# Fitting a minibinder to a carboxymuconolactone decarboxylase family protein

A surface that mixes hydrocarbon with charge poses a chemical problem: a binder must cover the nonpolar patches without leaving polar groups stripped of both water and partners. The target here, a carboxymuconolactone decarboxylase family protein from Actinomycetes, offers such a surface, with leucines interspersed among histidines, tyrosines, glutamates and arginines. All structures and effects described come from computational prediction, with no binding measured.

Target sequence: MPFGGSLARRESELVILTVATERRCEYEREHHRLLGRRAGLTPAEIEGILADETVASLSPREQVLRESARVLVRTKDLDDVQWAALRRMTTEREAIELLLLVGHYDVLATTLTTLRLEPDKHR

Starting design, an 87-residue minibinder: MKEKRKEARRLYKEEALKIINDPEPDYDKAKKLFLSASLNPYVSPSLKKLVIFVDWYAEAREGGGNKKFIEIAEKLIEVYLKEVDEE

Here is the predicted structure of the unmutated complex.
């Protein structure tokens, strides 16, 4: 299917939760607790990501995806060492998809925060 | 080149409309659609924008949603769907 991405659903949600944590975006944090569970992240993994804590149960590939997302949000770049670390764990397509995914959710976090959009059902 | 752009428009618009018209929009499909469109050189700028806002719509609908966010996404979809149709 020409529309399929190469990142797994679990991996995409891990990245999204990381962006939500870095941006402190309440909407995305609450919304993606549920979506993360549906994608196969455990409650312990989700809360660890949202608290910006070490999450030992993540695979080496997932640790690199998470760290890359964190760096991208904080610095808007990956240096050569960081890029190499990502590329050891991903195909070129997967790495580019990560950049696009992080950028998308960073823009969305800005939009939601600036417009003061809050979850209707975060209780 | 011209034929590839016409085929991309047909394919991506068709998939976008399926998501919009689904009573329970497929969030994962919407995300994959915008990622795919972003990487396709034959997808026009307007069509790229359309599928981004289809993803916003699907995300806003997931998990109970947010009425204001849904309305914003719907208005943006309407704008860019019209632009795509006028190409």
């Amino acid at each position: 299917m020409p529309f399929g991405g190469s990142l797994a659903r679990r991996e995409s949600e891990l990245v999204i939760l990381t962006v939500a944590t870095e941006r402190r975006c309440e909407y995305e944090r609450e919304h993606h607790r549920l979506l993360g569970r549906r994608a196969g992240l455990t409650p312990a993994e989700i809360e660890g990501i949202l608290a910006d804590e070490t999450v030992a149960s993540l695979s080496p590939r997932e640790q690199v995806l998470r760290e890359s997302a964190r760096v991208l949000v904080r610095t808007k770049d990956l240096d050569d060492v960081q890029w190499a670390a990502l590329r050891r764990m991903t195909t070129e397509r997967e790495a580019i998809e990560l950049l696009l995914l992080v950028g998308h959710y960073d823009v969305l976090a800005t939009t939601l925060t600036t417009l003061r959009l809050e979850p209707d059902k975060h209780r | 080149m011209k034929e590839k752009r016409k085929e991309a428009r047909r394919l991506y618009k068709e998939e976008a409309l399926k998501i919009i018209n689904d009573p329970e929009p497929d969030y994962d499909k919407a995300k994959k659609l915008f990622l795919s469109a972003s990487l396709n050189p034959y997808v026009s700028p307007s069509l790229k924008k359309l599928v981004i806002f289809v993803d916003w719509y699907a995300e806003a609908r997931e998990g109970g949603g947010n009425k204001k966010f849904i309305e914003i996404a719907e208005k943006l979809i309407e704008v860019y769907l019209k632009e795509v149709d006028e190409e």

Mutations always refer to the binder. Each trial is made on, and compared with, the best design so far, called the template.

## Trial 1: L11M, E59L and N66L

Leu11, in helix 1, only grazes the target. Glu59, in helix 3, hydrogen-bonds to target His32 and Tyr105, and the loop residue Asn66 to target Asp120 and the Glu118 backbone. The triple mutation is predicted to impair binding and is discarded. No reliable complex emerges; putting hydrocarbon beside these polar groups may be responsible, but the mutations cannot be separated.

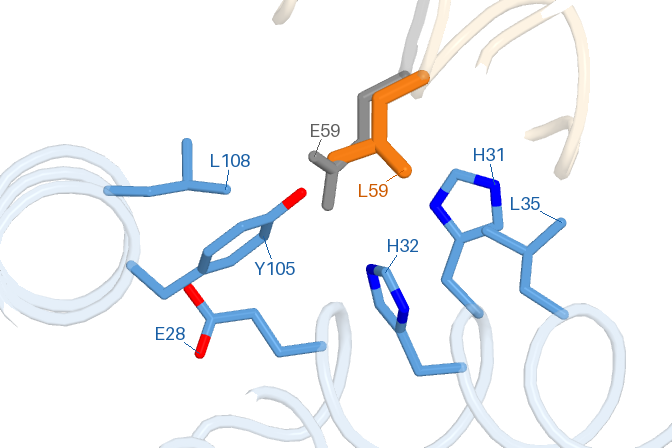
E59L near target His31, His32 and Tyr105, with the old side chain gray, the new one orange and target residues blue. Here and below, any dashes link polar atoms that lie close in one sampled model; only those that persist from model to model count as bonds in the text.

## Trial 2: K29Y and L35F

Both positions lie in helix 2, where Lys29 has no lasting target contact and Leu35 just reaches target Glu97, Leu100 and Leu101. The variant is expected to be a stronger binder and becomes the template. Phe35 settles against Glu97 and Leu101, while Tyr29 finds no steady partner. The larger ring at 35 plausibly fills space that leucine leaves empty, though this trial does not isolate it.

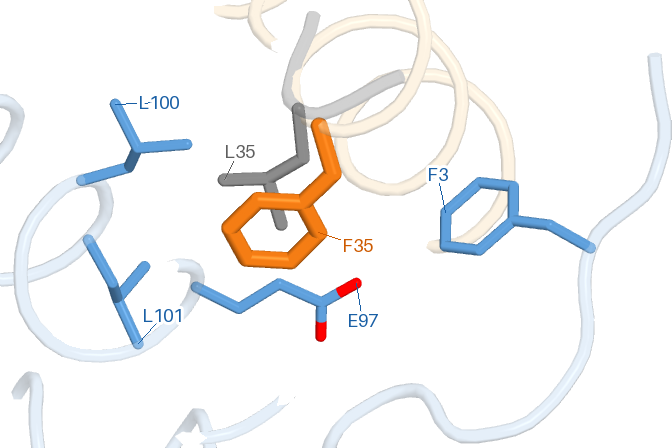
L35F beside target Glu97, Leu100 and Leu101.

## Trial 3: S38G, A60L and N66S

Ser38, in helix 2, rests against target Leu100, and Ala60, in helix 3, brushes target Tyr27. Asn66 lies on that same tyrosine and bonds to the Glu118 backbone. This combination is computed to be unfavorable and is dropped. Leu60 gains contact with the tyrosine, but Gly38 and Ser66 retain only glancing contacts, losses that may outweigh the gain.

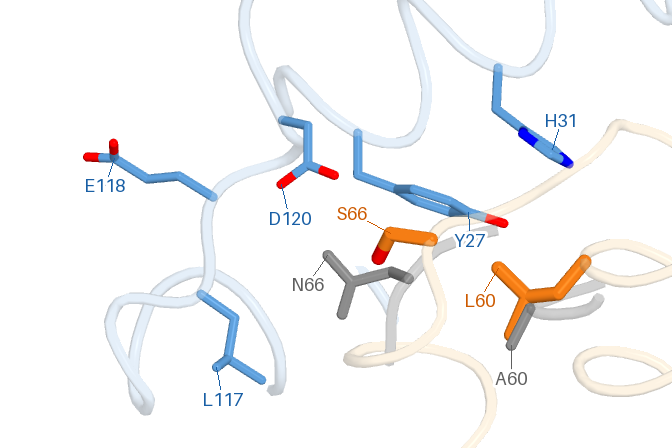
N66S and A60L near target Tyr27, Glu118 and Asp120.

## Trial 4: I52G, D55E and E59S

Along helix 3, Ile52 skims target His104 and Asp55 hydrogen-bonds to it. Glu59 bonds to target His32 and Tyr105 but sits near the like charge of Glu28. Together the mutations are predicted to improve binding, and all are carried forward. The Gly52 backbone now bonds to His104, the longer Glu55 reaches both His104 and Tyr105, and Ser59 keeps a backbone bond to target His31. Closer approach and relief of charge repulsion may both contribute.

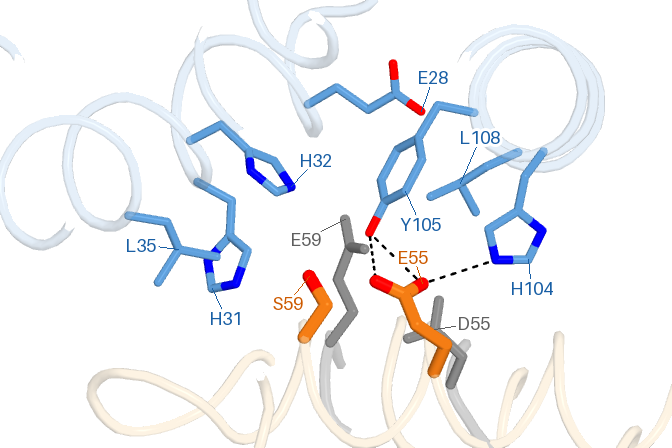
E59S and D55E among target Glu28, His31, His32, His104 and Tyr105.

## Trial 5: S59A

Ser59 bonds to target His31 through its backbone. Removing its hydroxyl is computed to be essentially neutral, so the template keeps serine. Ala59 makes the same backbone bond, suggesting that the hydroxyl adds little.

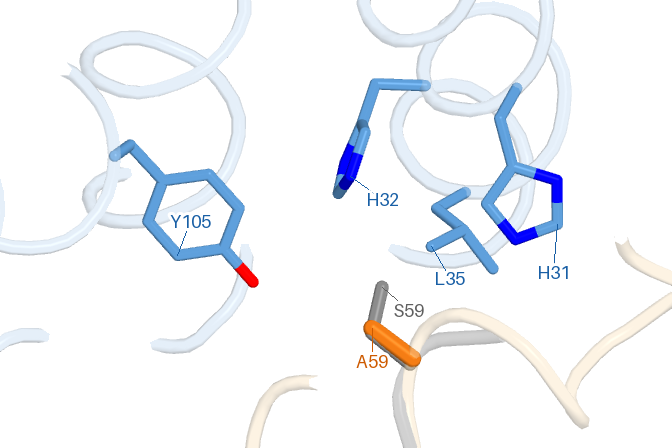
S59A beside target His31 and His32.

## Trial 6: W56T, A60W and N66W

Trp56, in helix 3, bonds to target His104 and lies against Val107 and Leu108. Ala60 lightly touches target Tyr27 and His31, while Asn66 meets target Tyr27 and Asp120. The resulting design is expected to be a much weaker binder and is set aside. It cannot be placed reliably on the target, perhaps because one large ring is lost while others crowd positions that held small residues.

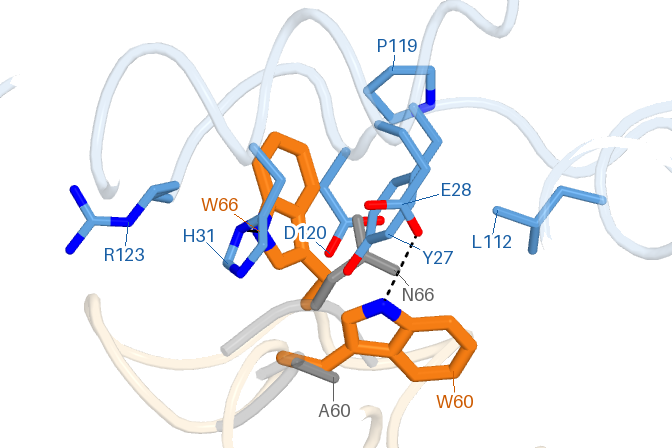
N66W and A60W near target Tyr27, His31 and Asp120.

## Trial 7: Y27F

The binder's Tyr27, in helix 2, hydrogen-bonds to target Glu13 and leans on target Leu35. Deleting its hydroxyl is predicted to impair binding, and tyrosine stays. Phe27 contacts target His32 and Leu35 but cannot bond to the glutamate, which is the likely cost.

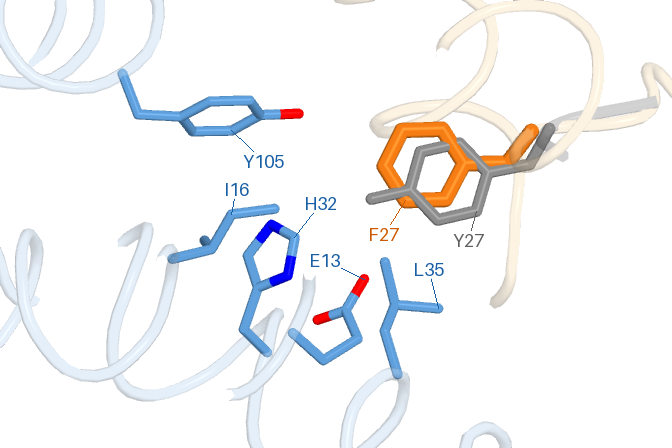
Y27F near target Glu13, His32 and Leu35.

## Trial 8: Y27L, D28N and N66D

Binder Tyr27 bonds to target Glu13, its neighbor Asp28 forms a salt bridge with target Arg9, and Asn66 adjoins target Tyr27 and Asp120. The set is computed to be strongly unfavorable and is not kept. Leu27 loses the hydrogen bond and Asn28 the salt bridge, while Asp66, despite bonding to the Asp120 backbone, brings like charges together. Any of these could contribute.

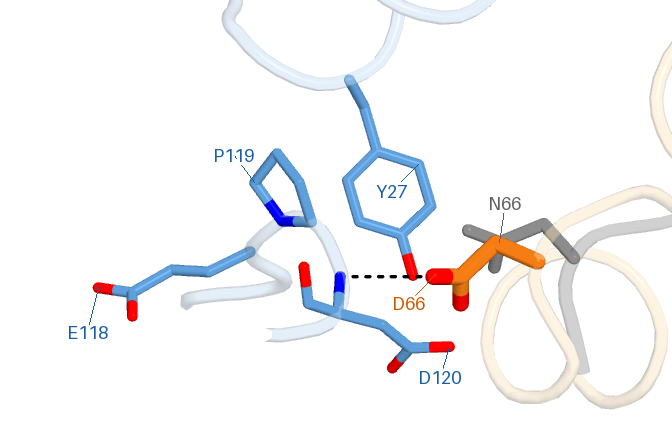
N66D beside target Tyr27 and Asp120.

## Trial 9: F69A

Phe69, in helix 4, lies against target Tyr27, Leu108 and Leu112. Truncating it is predicted to improve binding, making this the new template. Ala69 contacts target Tyr27 and Leu117. Meanwhile, binder Trp56 leaves His104 and Val107 to meet target Tyr27 and Leu112 and to hydrogen-bond with Glu28. The phenyl ring apparently occupied space that the tryptophan uses better.

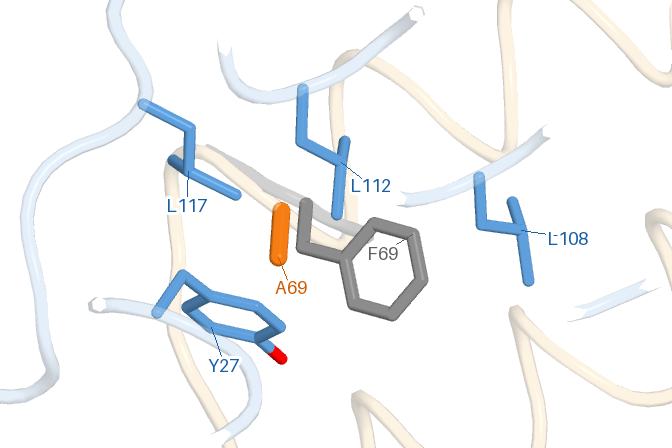
F69A among target Tyr27, Leu108, Leu112 and Leu117.

## Trial 10: S38G, A60L and N66S

These mutations return on the present template, where Ser38 contacts target Leu100, Ala60 grazes target Tyr27 and His31, and Asn66 bonds to target Asp120. A weaker binder is expected, and the template stands. Leu60 presses against the tyrosine and histidine, but Gly38 nearly loses Leu100, and Ser66 trades the Asp120 bond for a backbone bond to target Tyr27. Binder Trp56 also loses that tyrosine and Leu117, possibly displaced by the leucine.

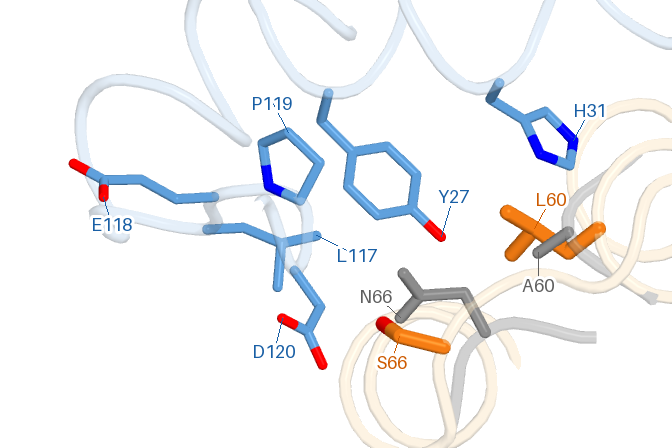
N66S and A60L near target Tyr27, His31 and Asp120.

## Trial 11: R10K

Arg10, in helix 1, makes no persistent target contact. The exchange is predicted to leave binding about the same and is not adopted. Lys10 likewise has no partner and preserves the charge, which probably explains the indifference.

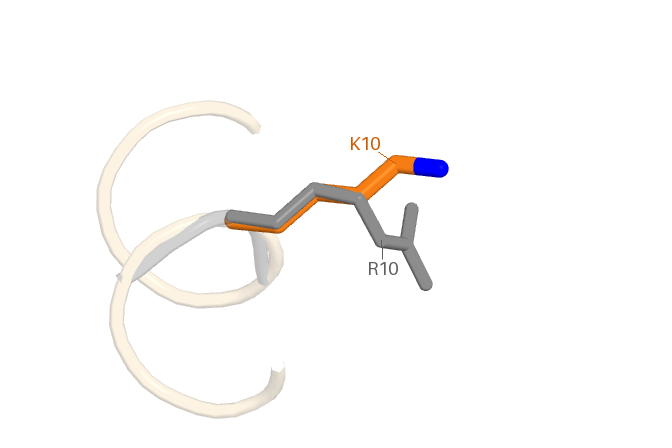
R10K, with no target residue close enough to be drawn.

## Trial 12: F35A

Phe35 covers target Glu97, Leu100 and Leu101. Its replacement by alanine is computed to be unfavorable, so the ring is retained. Ala35 reaches only Glu97, supporting the inference that this position needs nonpolar bulk against the leucines.

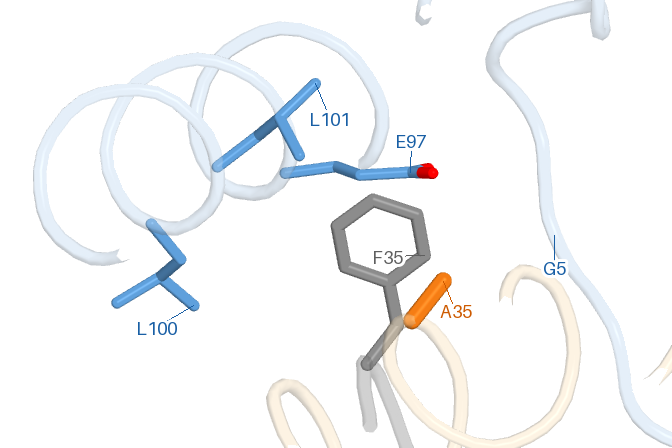
F35A beside target Glu97, Leu100 and Leu101.

## Trial 13: W56Y

Trp56 now contacts target Tyr27, Leu108, Leu112 and Leu117 and bonds to Glu28. With tyrosine here, the design is expected to be a weaker binder, and tryptophan remains. Tyr56 keeps only Leu108 and Leu112; its smaller ring seems unable to span the patch or reproduce the indole's hydrogen bond.

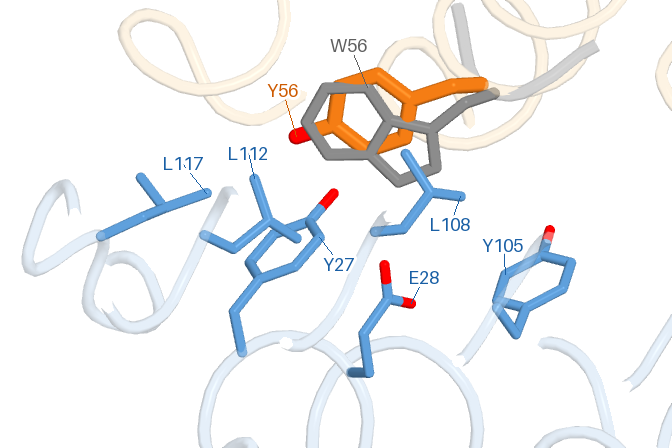
W56Y among target Tyr27, Glu28, Leu108, Leu112 and Leu117.

## Trial 14: Y27F, Y29R and F35Y

In this template, binder Tyr27 bonds to target Glu13, Tyr29 rests on target Phe3, and Phe35 spans target Glu97, Leu100 and Leu101. Changing all three is predicted to impair binding, and none is kept. Phe27 forfeits the Glu13 bond, Arg29 has no stable contact, and Tyr35 loses Leu101. Because Y27F was unfavorable alone, the cost of the other mutations is uncertain.

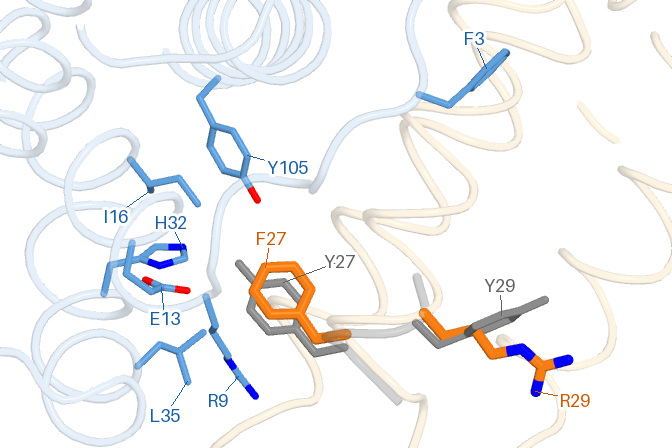
Y27F and Y29R near target Phe3, Glu13, His32 and Leu35.

## Trial 15: G52H

Gly52 hydrogen-bonds through its backbone to target His104. Histidine here is computed to be highly unfavorable and is rejected. His52 loses the bond and scarcely meets His104, and binder Trp56 parts from target Tyr27. As with the original isoleucine, a bulky side chain probably holds the backbone away.

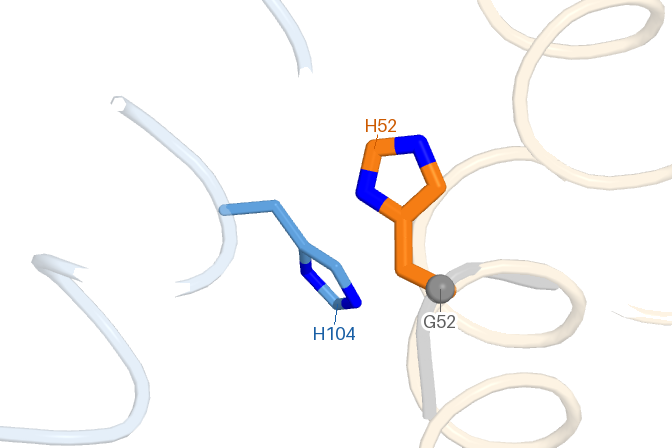
G52H beside target His104.

## Trial 16: F53Y and A60L

Phe53, in helix 3, contacts target Leu108, while Ala60 brushes target Tyr27 and His31. The pair is predicted to impair binding, leaving the template unchanged. Tyr53 withdraws from Leu108, and Leu60 fits against the tyrosine and histidine. As in trial 10, binder Trp56 loses target Tyr27 and Leu117, hinting that Leu60 competes with it.

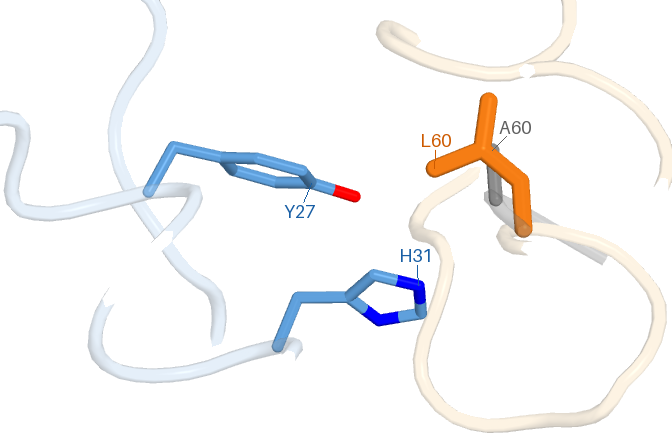
A60L beside target Tyr27 and His31.

## The final design

The best design is the template from trial 9, carrying K29Y, L35F, I52G, D55E, E59S and F69A. It is expected to be a much stronger binder than the starting design, and its interface is modelled with confidence.

Final sequence: MKEKRKEARRLYKEEALKIINDPEPDYDYAKKLFFSASLNPYVSPSLKKLVGFVEWYASAREGGGNKKAIEIAEKLIEVYLKEVDEE

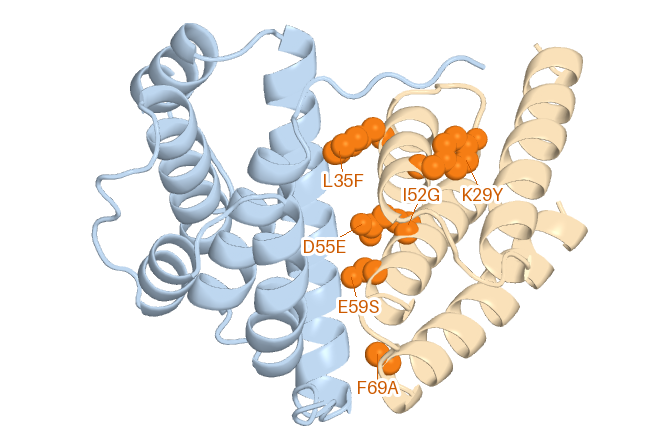
The final complex, with the target pale blue, the binder pale orange and side chains that differ from the start as orange spheres.

## What the target wants from a binder

The predictions favor large rings at two nonpolar patches: phenylalanine at binder position 35 over target Leu100 and Leu101, and tryptophan at 56 against target Tyr27, Leu108, Leu112 and Leu117. Alanine at 69 appears to give that tryptophan room, and glycine at 52 to let the backbone reach target His104.

Among polar contacts, the clearest preference is for tyrosine at 27, bonding to target Glu13. Asp28 facing target Arg9, Glu55 facing target His104 and Tyr105, and Asn66 facing target Asp120 also suit their partners, although they were varied only in combinations. Serine and alanine serve about equally at 59.

The predictions argue against bulk at 52 or 69, smaller side chains at 35 or 56, and loss of the hydroxyl at 27. More tentatively, they discourage large residues at 60 and acidic ones at 59 or 66, close to the target's own carboxylates.